The site on this DUF1232 domain-containing protein from Methanobacteriaceae poses a mixed chemical problem. An acidic stretch of loop and helix lies alongside aromatic and aliphatic side chains, so an antibody has to cover greasy surface while compensating any carboxylate it takes out of water.

The target sequence: MEVDFKDYYDTLVNNLNCFEGEYDSFIDYGPSLYKLLCDCLNSKQLSSGLRLNISAAIAYYVVPMDIIPEQVFGPYGYIDDIYISVYVLRKVVNQYGYDFLQDLWTDDESIEDVLNTCFEESVKILQDQVDDILSYVGLID

The starting Fv: VH: QVQLVQSGAEVKKPGSSVKVSCKASGGSFSKYDYHWVRQAPGQGLEWIGRIRLSRGKINYNQKFKGRATITADKSTSTAYMELSSLRSEDTAVYYCARTGTWSNLLLGYWGQGTLVTVSS VL: QIQLTQSPSSLSASVGDRVTITCSASSSVFFLYWYQQKPGKAPKAWIYYTNYLASGVPSRFSGSGSGTDYTLTISSLQPEDFATYYCQQGGMYPLTFGGGTKVEIK

This is the structural model for those sequences.
């Protein structure tokens, strides 16, 4: 039996549910942003360049770089995944607007507010590591 | 502007129970986490537990397992904490606290506190 | 659970002094949080993510540290800084606080 990307969404959610501590609430969007990236990839409207960027963000959830110093307490390992996701999803917004993402977004919140919060909080944590992360996944030169 | 208004001070006998309320205003009640923290006179802060209303999930400090019960009423935007089998060492100011809008473990908004005195 | 040990438990300093408060964790934490509490009042959020100031906190305050060792520093103590300061972690249940550091102005 092979695991598809929907089964990995469930893995991401379960990792948060099983964690025996608190974490910042924006980290709860890690699995939801993964799902949104997958839903974007299934859209036939997107350019091939954006599809490549989306695929890089999805792959990073599965094969992460160990950038966050010291190992990673479960949910805190999602912080760079969230940053990469928002970086890519902002490119989608630039070409297709927020309504495109909002139609795919399954939570009640405004996707614009989610992206802005996740960007701000992840950048505060990652600081000068953001360029290294983007270079590793191939999103910048 | 977020406000958390707690119920008034209580004097209780050992072995009884107390239920403290925390009414939230100035935001969407059911989107946030509400923590309960107590402070004995002249002492530091001690975490009791948290209810995550967005997910309906409750976590307790193991120290209070079996004695503390955290609930909420969405229709009145009110969180509750009940502590049973009270002892003199449960004398403290009990605080409710809400996390920030999106962001972190920071307990950003605090109620005024409820003094619970347990004495014979 | 993770125990947080604050040092000193109290201090007295003059206006203008540089004040440093330490918080040591019994095992590594990812972030540390700080609260200010004045007598008779609820705590106020002060520093988050180890080194970011909460809204309205004066720039004379700073936080630093990693792993098990964290500090809160007041670069030039002011009369309004009289309070007790608590550190907090939440990366492992239960959430725990330090014992507090009471800062008194001479």
């Amino acid at each position: 039996m092979e695991v598809d990307f929907k089964d990995y969404y469930d893995t991401l959610v379960n990792n948060l549910n099983c964690f025996e501590g608190e974490y910042d609430s924006f980290i709860d969007y890690g699995p939801s942003l993964y799902k949104l990236l997958c839903d974007c990839l299934n859209s036939k409207q997107l350019s091939s360049g954006l599809r490549l960027n989306i695929s890089a963000a999805i792959a990073y959830y599965v094969v992460p770089m160990d950038i966050i110093p010291e190992q990673v307490f479960g949910p805190y390992g999602y912080i760079d995944d969230i940053y990469i996701s928002v970086y890519v999803l902002r490119k989608v917004v630039n070409q297709y607007g927020y309504d495109f993402l909002q139609d795919l977004w399954t939570d009640d919140e405004s996707i614009e507010d989610v992206l802005n919060t996740c960007f701000e909080e992840s950048v505060k944590i990652l600081q000068d590591q953001v360029d290294d992360i983007l270079s590793y996944v191939g999103l910048i030169d | 502007q977020v406000q958390l208004v707690q119920s008034g001070a209580e004097v209780k006998k050992p072995g009884s129970s107390v239920k403290v309320s925390c009414k939230a205003s100035g935001g969407s009640f059911s989107k946030y986490d509400y923590h309960w923290v107590r402070q004995a006179p002249g002492q530091g802060l001690e975490w009791i537990g948290r209810i995550r209303l967005s997910r309906g999930k409750i976590n307790y400090n193991q120290k209070f397992k079996g004695r503390a019960t955290i609930t909420a009423d969405k229709s009145t935007s009110t969180a509750y904490m009940e502590l049973s089998s009270l002892r003199s060492e449960d004398t403290a100011v009990y605080y409710c606290a809400r996390t920030g809008t999106w962001s972190n473990l920071l307990l950003g908004y605090w109620g005024q506190g409820t003094l619970v005195t347990v004495s014979s | 659970q993770i125990q947080l040990t604050q040092s000193p438990s109290s201090l007295s300093a003059s206006v203008g002094d540089r004040v440093t408060i330490t918080c040591s964790a019994s095992s590594s934490v990812f972030f540390l949080y700080w609260y200010q509490q004045k007598p008779g009042k609820a705590p106020k959020a002060w520093i988050y993510y180890t080194n970011y100031l909460a809204s309205g906190v004066p720039s004379r305050f700073s936080g630093s540290g990693s792993g098990t060792d964290y500090t809160l520093t007041i670069s030039s103590l002011q009369p309004e800084d009289f309070a007790t300061y608590y550190c907090q972690q939440g990366g492992m249940y239960p959430l725990t606080f330090g014992g507090g550091t009471k800062v008194e102005i001479k």

Every structure and binding outcome here is a computer prediction, not a measurement. H: and L: mark the binder's heavy and light chains, and unprefixed residues belong to the target. Numbering is sequential along each chain. Each mutant is built on, and compared with, the best design so far, the incumbent.

We begin with L:p.Gly91Thr + L:p.Leu95Arg in CDR-L3. The glycine grazes Phe19, Gly21, Glu22 and Tyr76, while the leucine rests against Glu22. The predicted effect is positive, making this the incumbent. The threonine packs against Tyr76, and the arginine forms a salt bridge to Glu22 as H:Arg50 and H:Arg52 lose theirs. H:Asp33 also no longer crowds that carboxylate. Better charge pairing is a plausible cause, though the threonine may contribute.

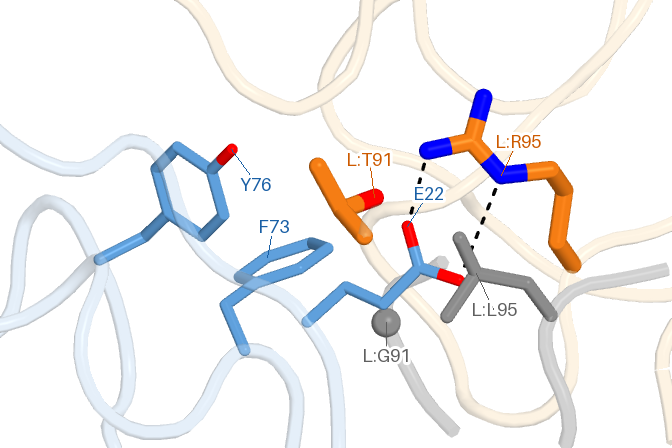
L:p.Gly91Thr + L:p.Leu95Arg, with old side chains gray, new ones orange, and target residues Glu22, Phe73 and Tyr76 blue. Throughout, dashed lines are the polar contacts of just the one model drawn; the text follows the consensus of the predictions, so the two can differ.

Next comes H:p.Ser103Pro + H:p.Asn104Ser + L:p.Tyr52Asn + L:p.Tyr93Leu. Both CDR-H3 residues hydrogen-bond to Asp24, L:Tyr52 leans on Lys124, and L:Tyr93 covers Glu20 and Gly21. The predicted effect is strongly negative, and no reliable complex emerges. Proline may distort the loop, but the other substitutions could matter as much.

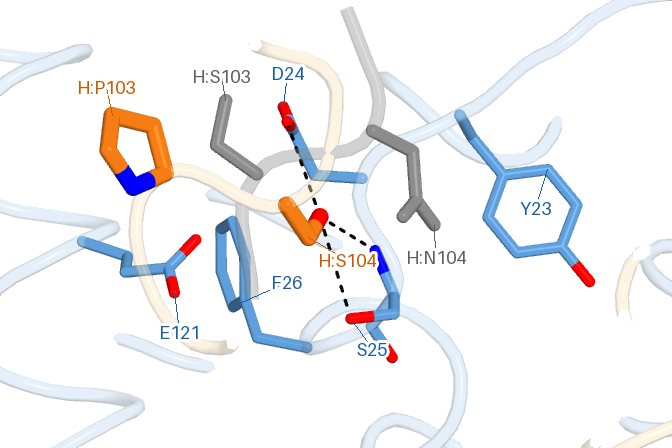
H:p.Ser103Pro + H:p.Asn104Ser beside Asp24, Ser25, Phe26 and Glu121.

In H:p.Arg55Asn + L:p.Phe30Tyr + L:p.Gly90Val + L:p.Tyr93Thr, the original arginine bonds to Asn17 and Asp28, and the phenylalanine meets Ile68 and Ile125. The glycine brushes Glu22, and L:Tyr93 covers Glu20 and Gly21. Here the predicted effect is negative. The asparagine cannot keep the Asp28 salt bridge, and L:Tyr30 only skims Ile125. The valine adds little, and a threonine hydrogen bond to the Glu20 backbone apparently fails to offset these losses.

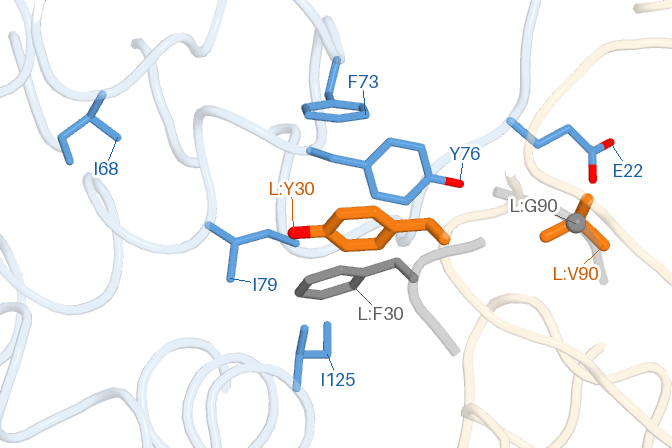
L:p.Phe30Tyr + L:p.Gly90Val with Glu22, Ile68, Tyr76 and Ile125.

The mutant H:p.Arg50Lys + H:p.Leu105Tyr + L:p.Tyr49Arg + L:p.Gly90Ile alters the surroundings of Glu22, which H:Leu105 presses against and H:Arg50 and L:Gly90 touch lightly. The leucine's backbone bonds to Asp24, while L:Tyr49 bonds to Asp24 and Glu121 and lies against Lys124 and Ile125. A large negative effect is predicted, without a dependable pose. Extra bulk around Glu22 and loss of the L:Tyr49 ring are both suspects.

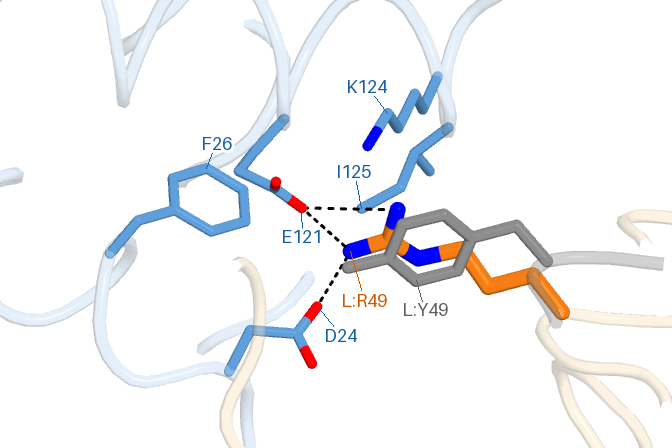
L:p.Tyr49Arg among Asp24, Glu121, Lys124 and Ile125.

Now take L:p.Ser28Val + L:p.Phe31Met + L:p.Asn51Arg + L:p.Met92Leu. Beforehand, the serine grazes Phe73, the phenylalanine contacts Tyr76 and Ile125, the asparagine bonds to Gln127, and the methionine sits on Phe73. The predicted effect is positive, and the whole set carries forward. L:Leu92 reaches Val72 as well as Phe73, L:Met31 keeps the ring's partners, and L:Arg51 lies along Gln127, while the valine remains marginal. These modest changes do not single out a cause.

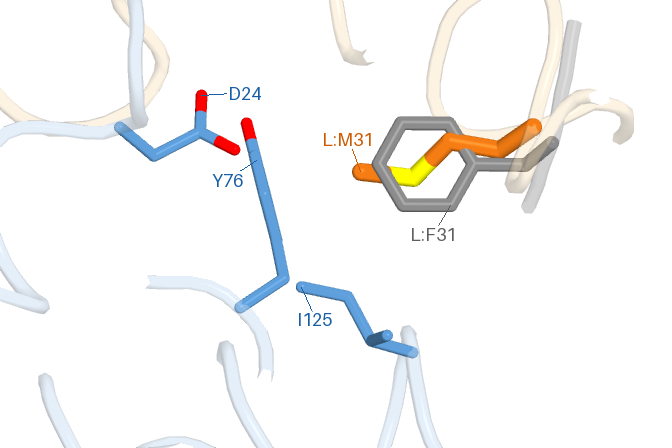
L:p.Phe31Met next to Asp24, Tyr76 and Ile125.

With H:p.Asn104Ile + L:p.Arg51Thr, we replace an asparagine hydrogen-bonded to Asp24 and Ser25, along with the arginine on Gln127. The predicted effect is sharply negative. The binder cannot be placed with confidence, so I can only suggest that a branched, nonpolar side chain suits this polar part of CDR-H3 poorly.

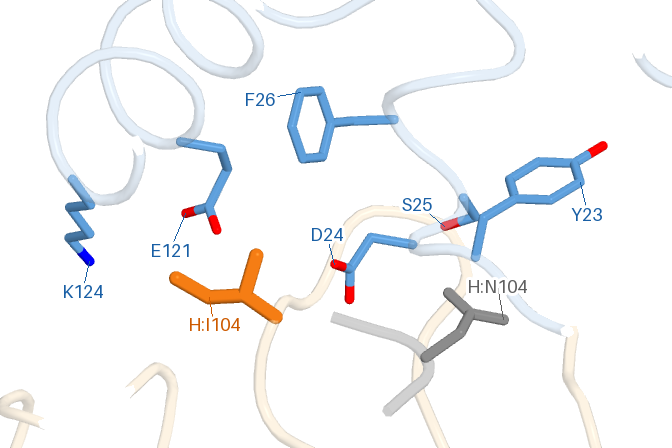
H:p.Asn104Ile laid onto the incumbent's pose, near Asp24, Ser25 and Glu121.

The same asparagine changes in H:p.His35Tyr + H:p.Arg52Gln + H:p.Asn104Pro + L:p.Tyr33Phe. H:Arg52 lies against Tyr23 and bonds to its backbone, while H:His35 and L:Tyr33 just reach Glu22 and Asp24, respectively. The prediction is a strongly negative effect, with no trustworthy pose. Proline removes hydrogen-bonding groups and glutamine removes a positive charge near the acidic stretch, and either could be costly.

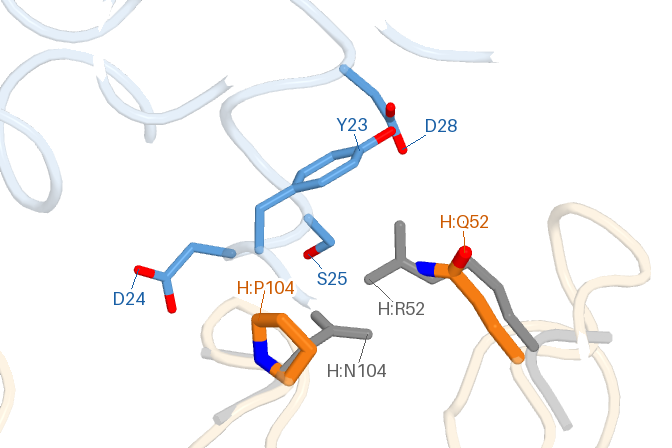
H:p.Arg52Gln + H:p.Asn104Pro with Tyr23, Asp24, Ser25 and Asp28.

In L:p.Tyr49Asn + L:p.Arg95Asp, the outgoing tyrosine bonds to Glu121 and covers Lys124 and Ile125, and the arginine pairs with Glu22. This has a negative predicted effect. The short asparagine makes only glancing contact with Asp24 and Ile125. Both L:Asp95 and H:Asp33 now sit close to Glu22, although H:Arg50 regains its salt bridge there. Repulsion and lost packing probably share the blame.

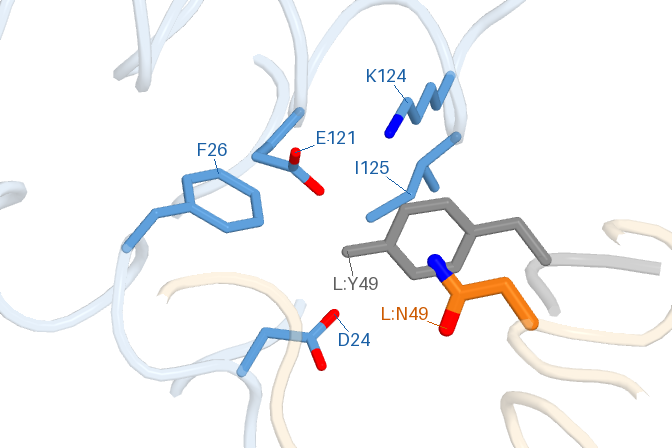
L:p.Tyr49Asn facing Asp24, Glu121, Lys124 and Ile125.

Those tyrosine contacts and the Glu22 salt bridge are also at stake in L:p.Tyr49Ser + L:p.Arg95Tyr. The predicted effect is negative and large, leaving no credible complex to inspect. Serine is presumably too small to stand in for the ring, and tyrosine offers Glu22 bulk without a countercharge.

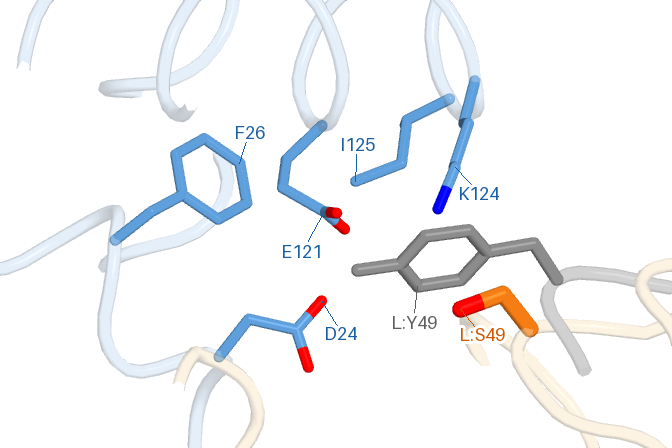
L:p.Tyr49Ser in the neighbourhood of Glu121, Lys124 and Ile125.

Consider H:p.Arg52Lys + H:p.Lys57Ile + L:p.Tyr52Phe + L:p.Leu92Arg. H:Arg52 bonds to the backbone of Tyr23, and H:Lys57 to that of Asn17 and Phe19. The tyrosine contacts Lys124, and the leucine Val72 and Phe73. A strongly negative effect is predicted, and the pose is uncertain. Disrupted CDR-H2 hydrogen bonds could explain it, as could a charge placed against hydrophobic surface.

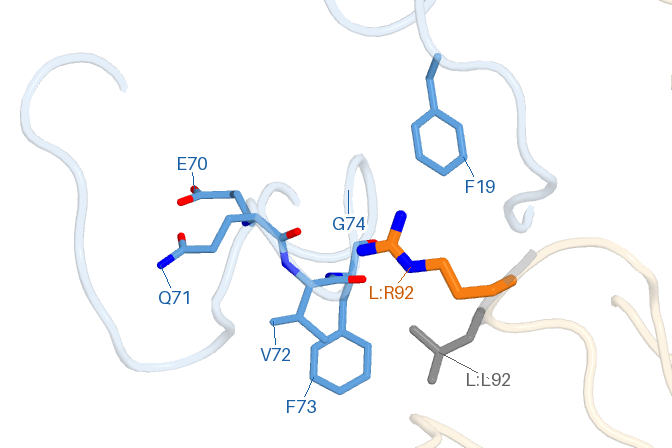
L:p.Leu92Arg laid onto the incumbent's pose, beside Phe19, Val72 and Phe73.

The mutant H:p.Arg52Trp + H:p.Arg55Tyr + H:p.Asn104His + L:p.Tyr49Arg replaces arginines that between them engage Asn17, Tyr23 and Asp28. It also exchanges the asparagine on Asp24 and Ser25 and the tyrosine on Glu121, Lys124 and Ile125. Its predicted effect is heavily negative, with no convincing placement. Rings may fit badly where flexible polar groups made hydrogen bonds, but the individual costs cannot be separated.

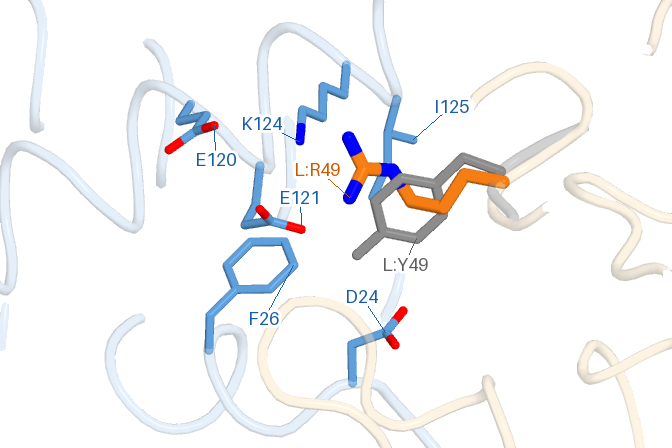
L:p.Tyr49Arg superposed on the incumbent's pose, with Asp24, Glu121, Lys124 and Ile125.

In H:p.Ser54Arg + H:p.Ser103Ala + L:p.Leu92Gly, H:Ser54 starts with no stable partner, H:Ser103 only brushes Asp24, and the leucine rests on Val72 and Phe73. The predicted effect is positive, and this mutant takes over as incumbent. The arginine forms a salt bridge with Asp28. The alanine sits against Glu121 and makes main-chain hydrogen bonds with Ser25 and Phe26, while H:Arg50 pairs with Glu22 again. Together these gains seem to outweigh the packing that glycine gives up.

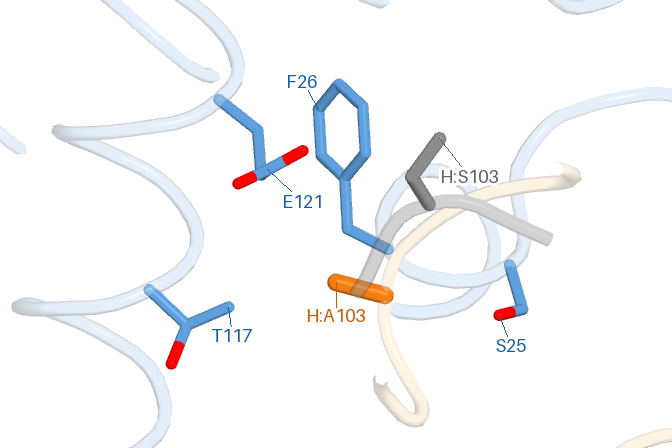
H:p.Ser103Ala near Ser25, Phe26, Thr117 and Glu121, with the old binder laid onto the new pose.

Next is H:p.Arg54Ser + H:p.Asn104Ser + L:p.Met31Phe + L:p.Tyr93Leu. The arginine pairs with Asp28, and the asparagine now contacts Asp24 and bonds to Glu121. The methionine meets Tyr76 and Ile125, and the tyrosine Glu20 and Gly21. The predicted effect is strongly negative. Both light-chain replacements keep their partners, but the serines hardly reach the target, and H:Ala103 loses its main-chain bonds. That points toward the heavy-chain mutations without proving it.

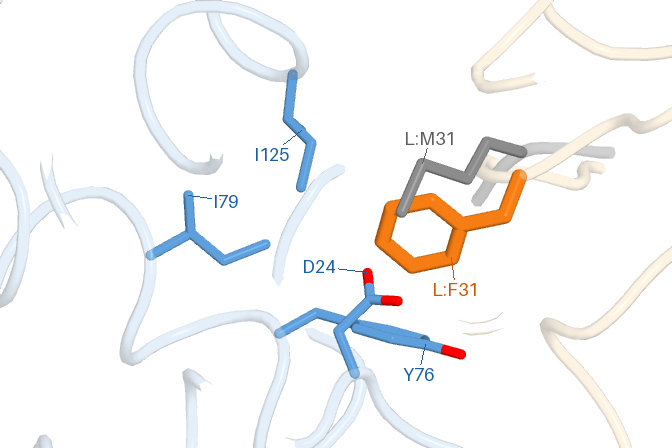
L:p.Met31Phe alongside Tyr76, Ile79 and Ile125.

The pair H:p.Asn104Ser + L:p.Gly90Val changes that asparagine on Asp24 and Glu121 together with a glycine skimming Glu22 and Tyr76. The effect is predicted to be negative. Valine keeps the same faint contacts, whereas serine loses the Glu121 bond and only grazes Asp24 and Ser25. The shorter side chain is a likely cause, though valine might also disturb its neighbours, since L:Arg95 stops packing against Glu22.

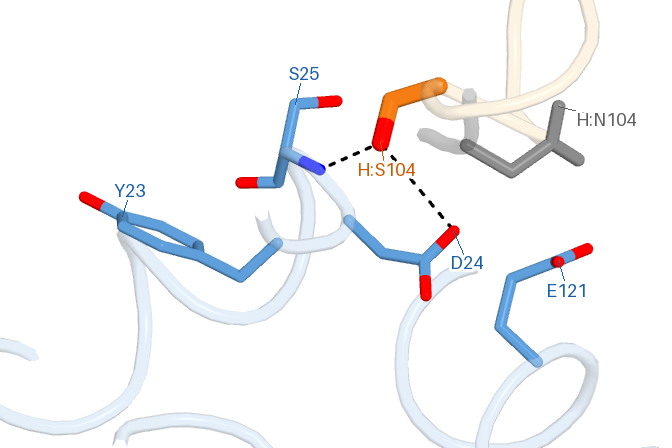
H:p.Asn104Ser with Tyr23, Asp24, Ser25 and Glu121.

In H:p.Ser28Thr + H:p.Asn104Ser + L:p.Phe30Leu + L:p.Met31Gly, the same asparagine mutation accompanies changes in CDR-L1. There the phenylalanine nestles among Ile68, Phe73, Tyr76, Ile79 and Ile125, and the methionine shares Tyr76 and Ile125. H:Ser28 has no steady contact. The predicted effect is negative by a wide margin. Leucine retains only Phe73 and Tyr76, H:Ser104 scarcely reaches Asp24, and neither glycine nor threonine engages the target. Thinner hydrophobic cover probably adds to the cost of losing the asparagine.

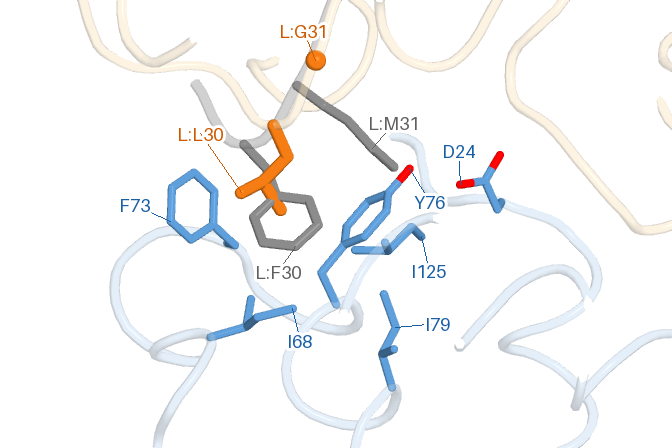
L:p.Phe30Leu + L:p.Met31Gly by Ile68, Phe73, Tyr76, Ile79 and Ile125.

With H:p.Arg52Ser + H:p.Arg55Thr + L:p.Val28Ile + L:p.Tyr33His, both outgoing arginines are salt-bridged to Asp28, the valine touches Phe73, and the tyrosine bonds to Asp24. A large negative effect is predicted. Isoleucine stays on Phe73, but the other new residues make no lasting contact. The pose shifts and H:Arg50 loses its Glu22 salt bridge, suggesting that the replaced polar side chains help to orient the whole Fv.

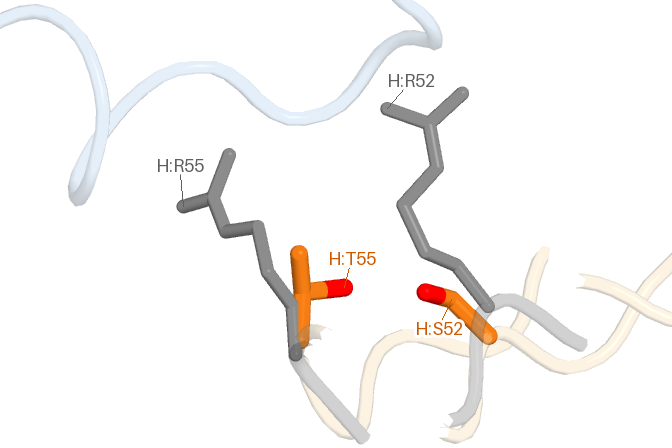
H:p.Arg52Ser + H:p.Arg55Thr, with the old binder laid onto the new pose and no target residue close enough to draw.

The best design overall is therefore the incumbent established by H:p.Ser54Arg + H:p.Ser103Ala + L:p.Leu92Gly, which also carries L:p.Ser28Val + L:p.Phe31Met + L:p.Asn51Arg + L:p.Gly91Thr + L:p.Leu95Arg. Its predicted binding is far better than that of the start, and its interface is modelled with confidence.

Its sequence: VH: QVQLVQSGAEVKKPGSSVKVSCKASGGSFSKYDYHWVRQAPGQGLEWIGRIRLRRGKINYNQKFKGRATITADKSTSTAYMELSSLRSEDTAVYYCARTGTWANLLLGYWGQGTLVTVSS VL: QIQLTQSPSSLSASVGDRVTITCSASSVVFMLYWYQQKPGKAPKAWIYYTRYLASGVPSRFSGSGSGTDYTLTISSLQPEDFATYYCQQGTGYPRTFGGGTKVEIK

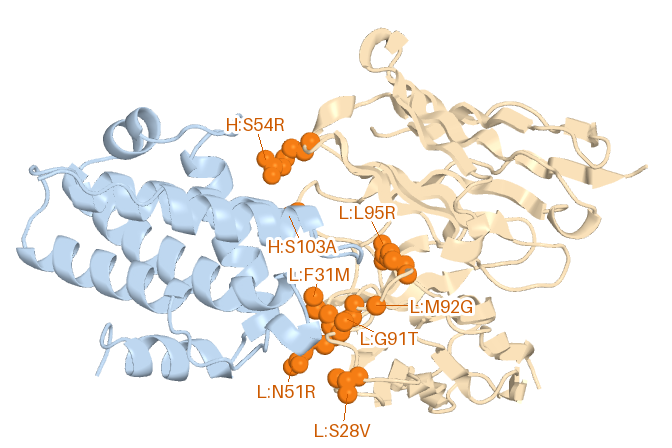
The whole final complex, with the target pale blue, the binder pale orange, and side chains that differ from the start as orange spheres.

For this target, the predictions favor positive charge along the acidic stretch, with H:Arg50 and L:Arg95 at Glu22, and H:Arg52, H:Arg54 and H:Arg55 around Asp28. They also favor a CDR-H3 that lies close enough to hydrogen-bond through its backbone to Asp24, Ser25 and Phe26. In that loop, small H:Ala103 and polar H:Asn104 sit between H:Trp102, which covers Phe26, Tyr29 and Thr117, and H:Leu105, which lies over Glu22 to Asp24. Every mutant replacing H:Asn104 fares worse, though none changes it alone.

On the light chain, the preferred arrangement puts an aromatic L:Phe30 and a substantial nonpolar neighbour such as L:Met31 on the patch around Tyr76 and Ile125. L:Tyr49 supplies both a ring for packing and a hydrogen bond to Glu121. Since all mutations come in groups, the warnings are inferences, but the predictions argue against placing an acid beside Glu22, stripping arginines from CDR-H2, putting proline into CDR-H3, or shrinking the side chains that cover the hydrophobic patch.